# Nanobody replacements against ICEBs1 excisionase

The target is ICEBs1 excisionase from Listeria.

Target sequence: MFKDFLTIEDVGKVLGYGNSASQKAIADLNKELQAKGYRIVRGKINKKYFAERYFLNVSDIDKTISEVWENELQANA

Starting nanobody, numbered sequentially along the chain: QWQLVESGGGLVQAGGSLRLSCTASGFTVSKYFMGWYRQTAGNEREWVAWIIGTGLTNYADSVKGRFTISRDNAKNTVYLQMNSLKPEDTAVYYCAAAEPKSARPDEPDYWGQGTPVTVSS

Structure prediction before any mutation:
């Protein structure tokens, strides 16, 4: 099951940002969405909008996030 | 001071290939969103491809499967490998860079001067 919204950590993994830059990227994009009349989830960003604004493929985002989770599970196992 | 220098453009027959290069000075390509745009006469600047700091790439639908963007961090250079070229690919190709904080792929912060590509029948 793929996420509809990306967390701060997800954005950081996809873009190579630290937490502060990731928080700002999410806040800036949500400000754009609010200005367009869309409802937002504070601290998260709609994945499709994020992909559109960064010229990224949604499938690549999903793979990046899934690969990190798989690696973390292996390391903890 | 920053600079983007494109090379590799030229005249090629339809079905042929070209490899464009973009060498940066004054900043590190792996820390920026790097891309290629193209423009025909009459204000049709069109996004072609991006590569971002983590190595993810994406392409305009019109070039998917034919063009490949890549990066050589040791040479501070971004490439566009253009295969199966069509006359419709004729344009001036620009290397572009966007600061990662701005999230403005439709308005890159830095541009090269462009390299012309002509694809003949």
């Amino acid at each position: 099951m793929f996420k509809d919204f990306l967390t701060i950590e997800d954005v950081g993994k996809v873009l190579g940002y630290g937490n502060s830059a990731s928080q700002k990227a999410i806040a800036d994009l949500n400000k754009e969405l609010q200005a367009k009349g869309y409802r937002i989830v504070r601290g998260k960003i709609n994945k499709k909008y994020f992909a559109e604004r960064y010229f990224l493929n949604v499938s690549d985002i999903d793979k990046t996030i899934s690969e990190v989770w798989e690696n973390e599970l292996q390391a903890n196992a | 001071q920053w600079q983007l220098v494109e090379s590799g453009g030229g005249l090629v027959q339809a079905g042929g290939s070209l490899r464009l290069s973009c060498t940066a000075s004054g900043f590190t390509v792996s820390k920026y969103f790097m891309g290629w745009y193209r423009q025909t006469a009459g204000n049709e600047r069109e996004w072609v491809a991006w590569i971002i700091g983590t190595g993810l790439t994406n392409y305009a639908d019109s070039v998917k499967g034919r063009f490949t963007i890549s990066r050589d961090n040791a040479k501070n250079t971004v490439y566009l490998q253009m295969n199966s070229l069509k006359p419709e690919d004729t344009a001036v190709y620009y290397c572009a860079a966007a600061e990662p904080k701005s999230a403005r792929p439709d308005e890159p912060d830095y541009w090269g001067q462009g390299t012309p590509v002509t694809v003949s029948s």

All structures and binding changes here are computed, not measured, and reflect how a prediction model judges each variant's interface.

## CDR2 and the CDR3 loop

What follows from p.Leu56Lys with p.Lys101Val, given that binder Leu56 in CDR2 rests against the target's own Leu56 and binder Lys101 in CDR3 only grazes target Tyr17?

The pair is expected to hurt greatly, so the starting design remains the incumbent. The model finds no convincing placement for the variant. Putting a charge at a hydrophobic contact may be costly, but the two replacements cannot be judged separately.

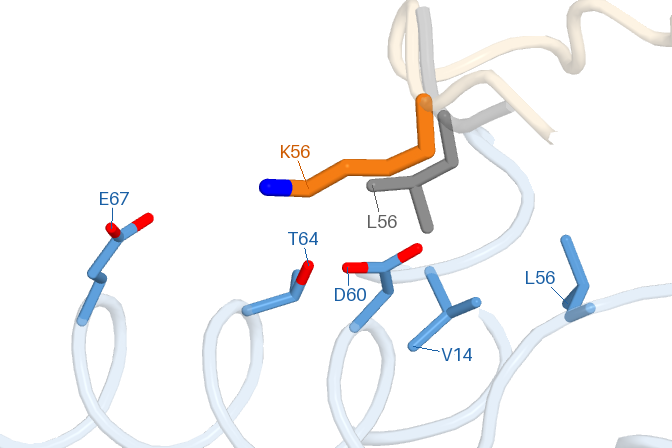
The p.Leu56Lys site, with the old side chain gray, the new one orange, and target residues including Leu56, Asp60 and Thr64 blue. Each close-up shows one of several predicted models, with close polar atoms joined by dashes; a bond that most other predictions lack is treated as absent in the text.

Binder Trp50 lies against target Phe55, and binder Leu56 against target Leu56. How do p.Trp50Leu and p.Leu56Gln fare together?

They are expected to help, and this variant becomes the incumbent. Leu50 still meets target Phe55, while Gln56 touches and hydrogen-bonds to target Asp60. Binder Lys101 gains packing with target Tyr17 and Ala21, as does binder Arg104 with target Leu29. In exchange, binder Thr54 loses its contacts with target Val14 and Leu15, and binder Asn58 its hydrogen bond to target Asn57. A smaller residue at 50 may let CDR3 settle closer, though either replacement could be responsible.

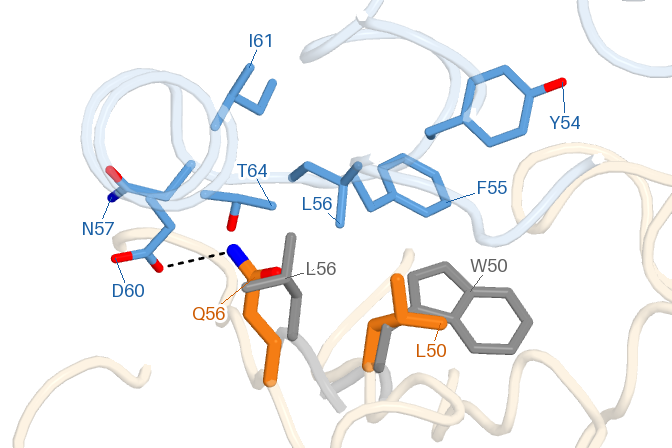
The replacements p.Leu56Gln and p.Trp50Leu near target Phe55, Leu56 and Asp60.

Binder Gln56 hydrogen-bonds to target Asp60, while binder Arg104 forms a salt bridge with target Glu32 and lies along Leu29, Arg53 and Tyr54. What do p.Gln56Arg and p.Arg104Tyr do?

This trial is expected to hurt badly, and no reliable complex emerges. Arginine at 56 could in principle pair with target Asp60, but tyrosine at 104 cannot keep the salt bridge, which may be the greater effect.

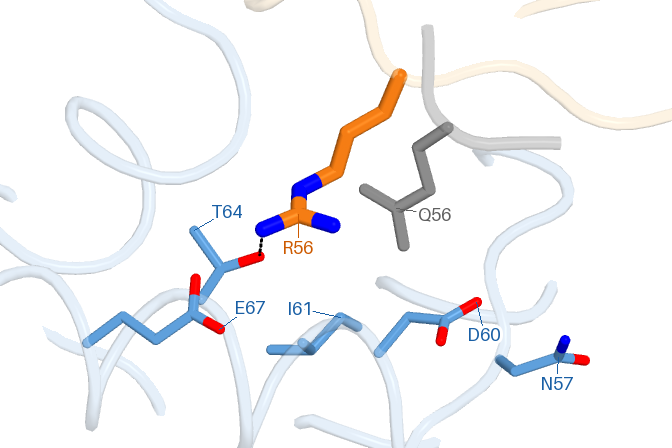
The p.Gln56Arg site beside target Asp60, Thr64 and Glu67.

What about p.Gln56Trp with p.Asn58Phe? In the incumbent, Gln56 engages target Asp60, and Asn58 touches target Asn57 and hydrogen-bonds to the backbone of target Phe55.

These replacements are expected to hurt severely, leaving the binding arrangement uncertain. Both exchange a hydrogen-bonding amide for a bulky ring, so lost polar contacts and crowding are plausible causes.

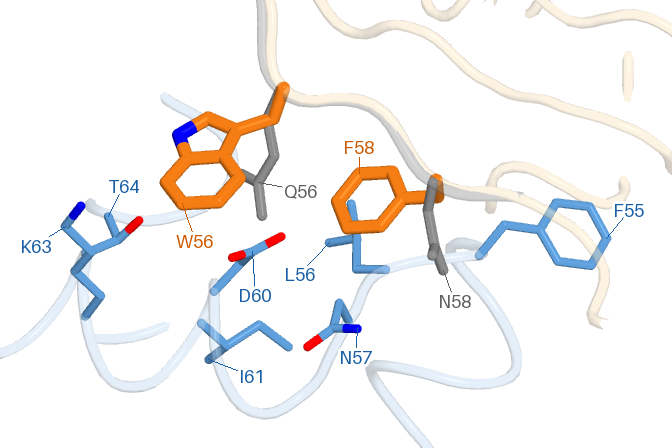
The p.Gln56Trp and p.Asn58Phe variant overlaid on the incumbent's pose, near target Phe55, Asn57 and Asp60.

Binder Ile52 contacts target Leu56. Binder Asp106 sits against target Arg53 and Phe55, forming a salt bridge with the arginine. How does p.Ile52Leu with p.Asp106Arg compare?

It is expected to hurt considerably, and the model cannot place the nanobody with confidence. The charge reversal probably sets up repulsion with target Arg53, although the altered branching at 52 may also matter.

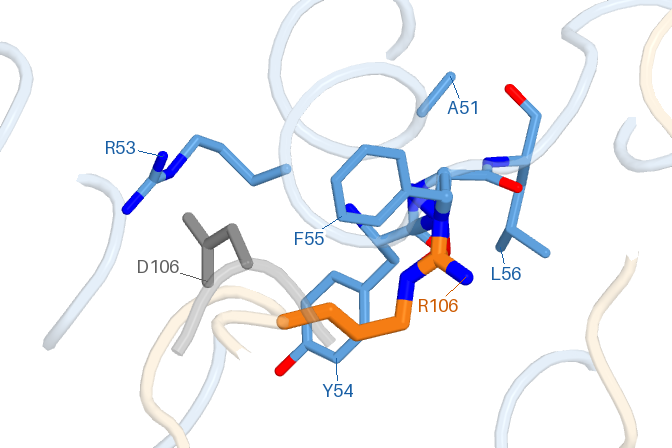
The p.Asp106Arg site with target Arg53, Tyr54 and Phe55.

What happens with p.Leu50Tyr and p.Arg104Trp, where binder Leu50 meets target Phe55 and binder Arg104 reaches target Leu29, Glu32, Arg53 and Tyr54?

The combination is expected to hurt greatly and yields no dependable pose. The salt bridge to target Glu32 again becomes impossible, and tyrosine may crowd target Phe55. Neither explanation is tested alone.

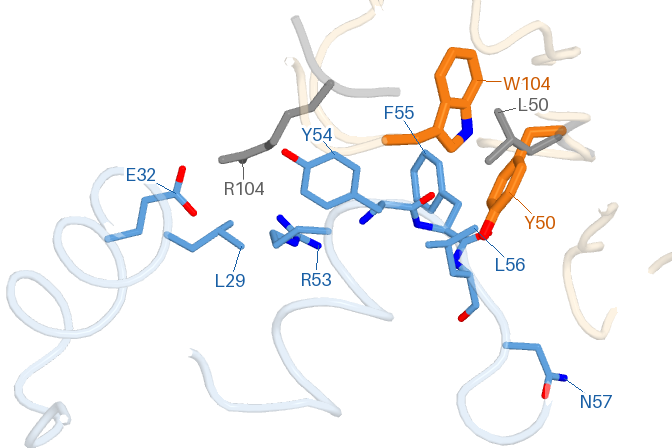
The p.Arg104Trp and p.Leu50Tyr variant overlaid on the incumbent's pose, near target Leu29, Glu32 and Phe55.

Binder Ile52 leans on target Leu56, and binder Asn58 hydrogen-bonds to the target's Phe55 backbone. What is the effect of p.Ile52Tyr plus p.Asn58Ser?

Together they are expected to hurt badly, with no trustworthy contacts to inspect. Serine may be too short to reach the backbone, and tyrosine too large for the space beside target Leu56.

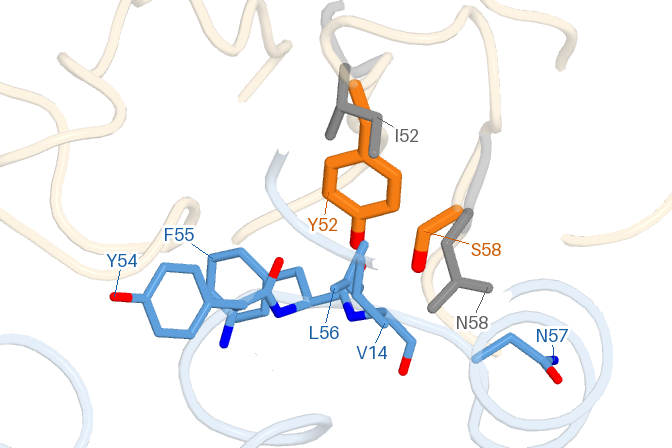
The p.Ile52Tyr and p.Asn58Ser variant overlaid on the incumbent's pose, near target Val14, Phe55 and Leu56.

## Around target Arg53, Tyr54 and Phe55

Binder Pro105 nestles against target Tyr54 and Phe55. What does p.Pro105Val do alone?

Valine is expected to hurt severely, and the complex is no longer well defined. Since valine is nonpolar and similar in size, the loss suggests that proline's ring shape or backbone restraint matters.

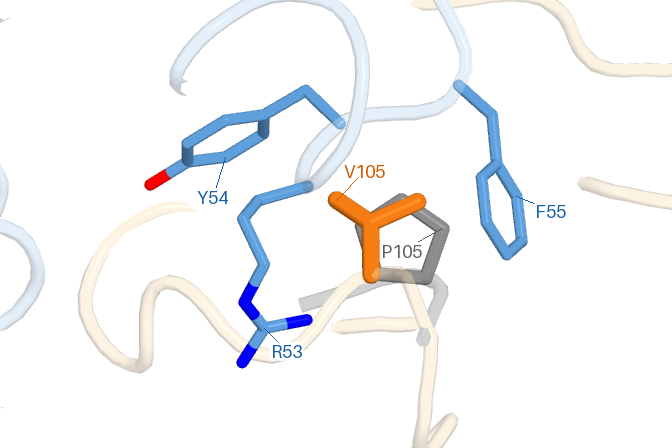
The p.Pro105Val site beside target Arg53, Tyr54 and Phe55.

How does p.Pro105Ser fare against those same two aromatic residues?

It too is expected to hurt greatly, without a credible pose. Serine offers little nonpolar surface and frees the backbone, consistent with proline both shaping the loop and fitting against the target's rings.

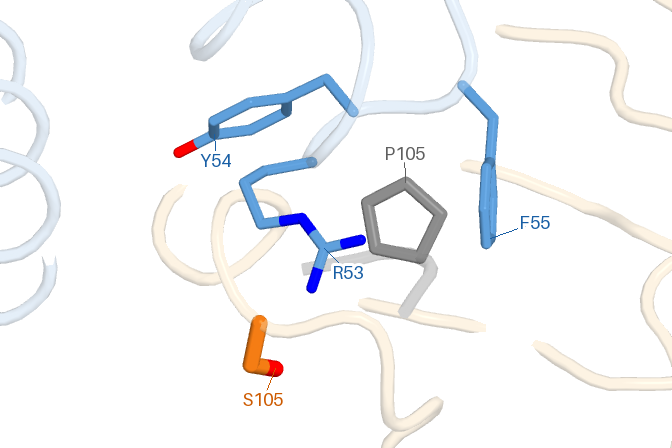
The p.Pro105Ser variant overlaid on the incumbent's pose, with target Arg53, Tyr54 and Phe55.

Binder Leu50 touches target Phe55. What comes of p.Leu50Ile, which moves the side chain's branch point?

This replacement is expected to help, and Ile50 joins Gln56 in the new incumbent. It keeps the contact with target Phe55, which now also meets Tyr37 of the binder's framework. Branching nearer the backbone probably lets the phenyl ring sit more snugly.

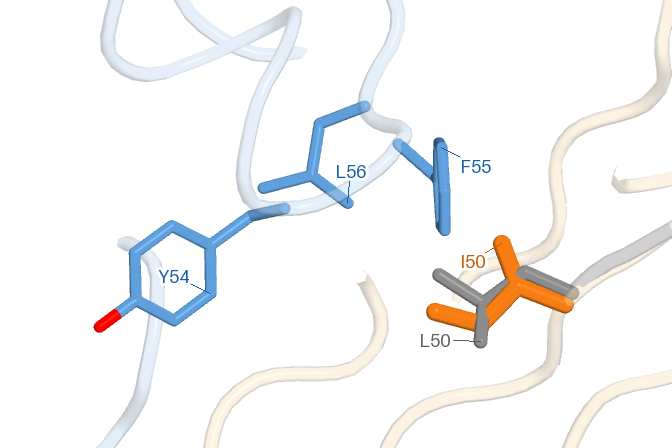
The p.Leu50Ile site with target Tyr54, Phe55 and Leu56.

Binder Asp106 pairs its charge with target Arg53 and touches both that residue and Phe55. What does p.Asp106Ala do?

Alanine is expected to hurt badly, and the nanobody's position becomes uncertain. A likely reason is that a lone methyl group supplies too little packing or loop restraint to make up for aspartate's interactions.

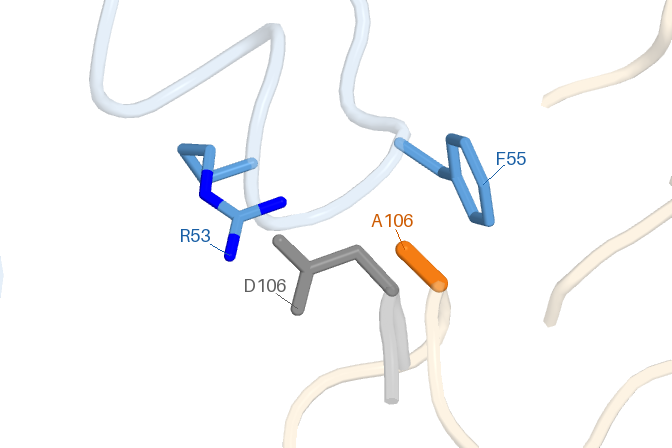
The p.Asp106Ala site beside target Arg53 and Phe55.

Between them, binder Pro105 and Asp106 cover target Arg53, Tyr54 and Phe55. What if p.Pro105Ala accompanies p.Asp106Ile?

The trial is expected to hurt severely and gives no reliable arrangement. Losing Pro105 may be enough, judging by the single replacements there, so little can be concluded about Ile106.

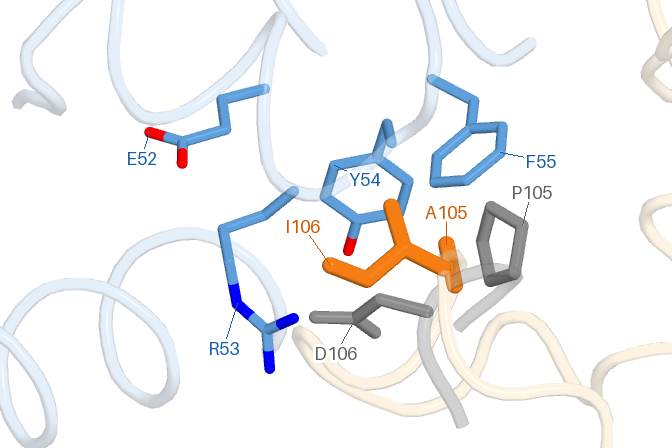
The replacements p.Asp106Ile and p.Pro105Ala near target Arg53, Tyr54 and Phe55.

In the incumbent, Gln56 now only brushes target Leu56, Asp60 and Thr64, while Asp106 retains its salt bridge to target Arg53 and its packing. How do p.Gln56Leu and p.Asp106Pro perform?

They are expected to help, and both are carried forward. Pro106 fits against target Arg53 and Phe55 without a salt bridge, and the restored binder Leu56 makes only glancing contacts. Binder Thr54 regains its hydrogen bond to the target's Val14 backbone and its contact with Leu15, while binder Arg104 adds a hydrogen bond to target Tyr54. Consecutive prolines may hold CDR3 in a shape that compensates for the lost charge, though the replacement at 56 could share the credit.

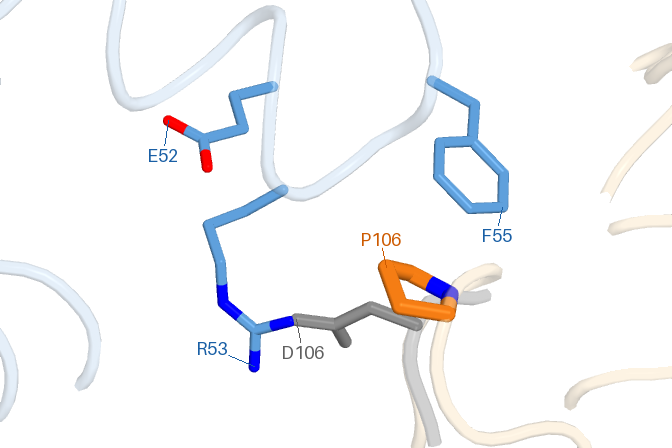
The p.Asp106Pro site with target Glu52, Arg53 and Phe55.

## CDR3 and its neighbors across the binding face

Binder Ser102 has no consistent target partner, and binder Pro106 rests on target Arg53 and Phe55. What follows from p.Ser102Leu with p.Pro106Leu?

The pair is expected to hurt greatly. Leu102 finds no lasting contact, and Leu106 keeps only target Phe55. Binder Pro100 gains a backbone hydrogen bond to target Tyr17, but binder Phe33, Tyr37 and Asn58 lose their packing with target Leu15, Phe55 and Asn57, respectively. These scattered losses suggest that a changed loop shifts the whole interface.

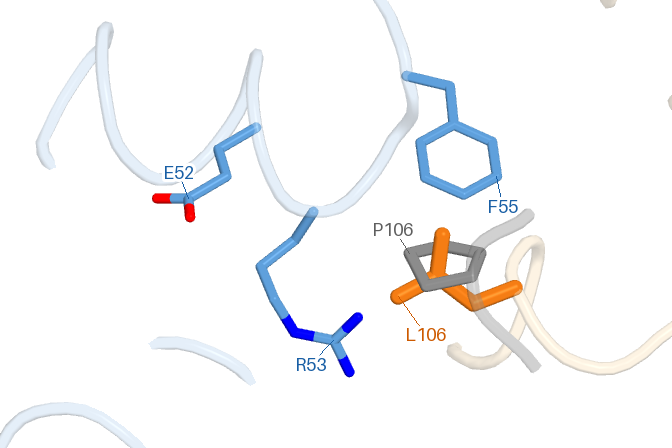
The p.Pro106Leu site with target Glu52, Arg53 and Phe55.

What do p.Phe33Leu and p.Pro106Lys do, given that binder Phe33 in CDR1 spans target Leu15 and Tyr54, and binder Pro106 meets target Arg53 and Phe55?

They are expected to hurt badly, and no convincing complex remains. Leucine may not fill the ring's space, while lysine removes proline's restraint and brings positive charge near target Arg53.

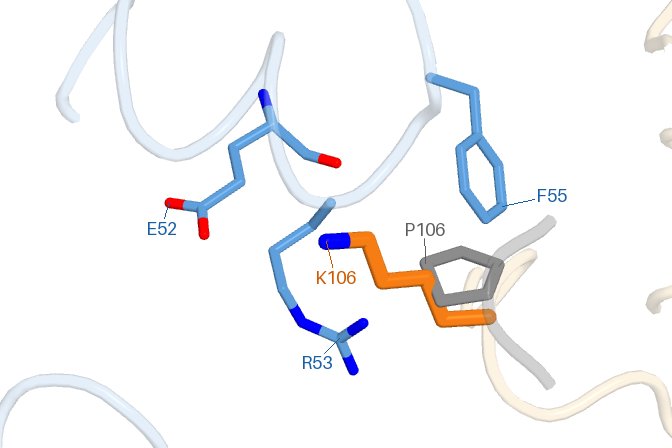
The p.Pro106Lys site near target Glu52, Arg53 and Phe55.

Binder Ile50 contacts target Phe55. Binder Lys101 lies against target Tyr17 and Ala21, its backbone hydrogen-bonding to that tyrosine. How does p.Ile50Trp with p.Lys101Phe fare?

This trial is expected to hurt severely, so the incumbent stands. Trp50 still touches target Phe55, but binder Tyr37 no longer does, and Phe101 merely skims target Tyr17. Binder Pro105 and Pro106 gain contacts with target Arg53 and Tyr54, respectively, while binder Arg104 loses target Leu29 and the Glu32 salt bridge. Added bulk at either site may displace CDR3.

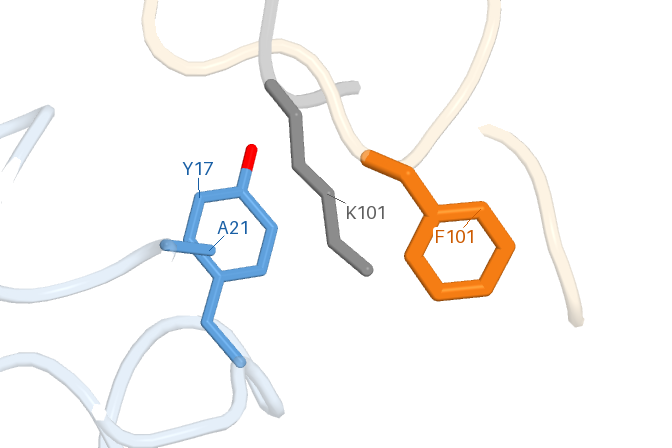
The p.Lys101Phe site beside target Tyr17 and Ala21.

## The whole interface

The best design differs from the start by p.Trp50Ile and p.Asp106Pro. Together they are expected to help greatly, and the interface is predicted with confidence.

Its sequence: QWQLVESGGGLVQAGGSLRLSCTASGFTVSKYFMGWYRQTAGNEREWVAIIIGTGLTNYADSVKGRFTISRDNAKNTVYLQMNSLKPEDTAVYYCAAAEPKSARPPEPDYWGQGTPVTVSS

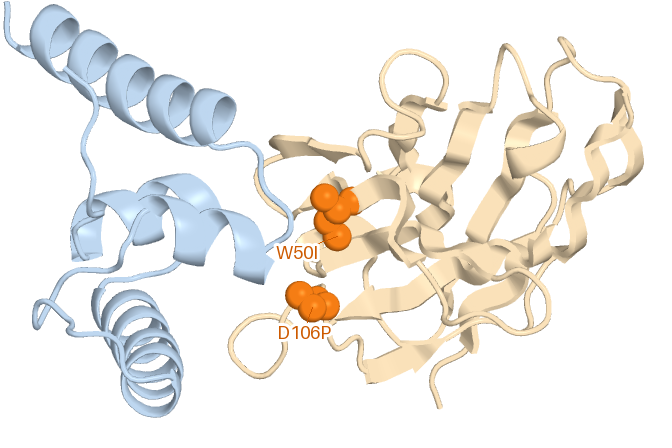
The whole final complex, with the target pale blue, the binder pale orange, and side chains that differ from the start as orange spheres.

The predictions favor surrounding target Phe55 with binder Tyr37, Trp47, a compact aliphatic residue at 50 (isoleucine over leucine) and prolines at 105 and 106. Binder Phe33 and Ile52 extend this nonpolar surface to target Leu15, Tyr54 and Leu56, while binder Pro100 and Lys101 cover target Tyr17.

The favored polar contacts are hydrogen bonds from binder Thr54 and Asn58 to the target backbone, and salt bridges from binder Arg104 to target Glu32 and from binder Glu107 to target Arg53.

The predictions argue most directly against replacing binder Pro105 or putting alanine at 106. Aromatic replacements at binder positions 50, 52, 56, 58, 101 and 104, and positive charges at 56 or 106, also look unfavorable, though that evidence comes only from paired replacements.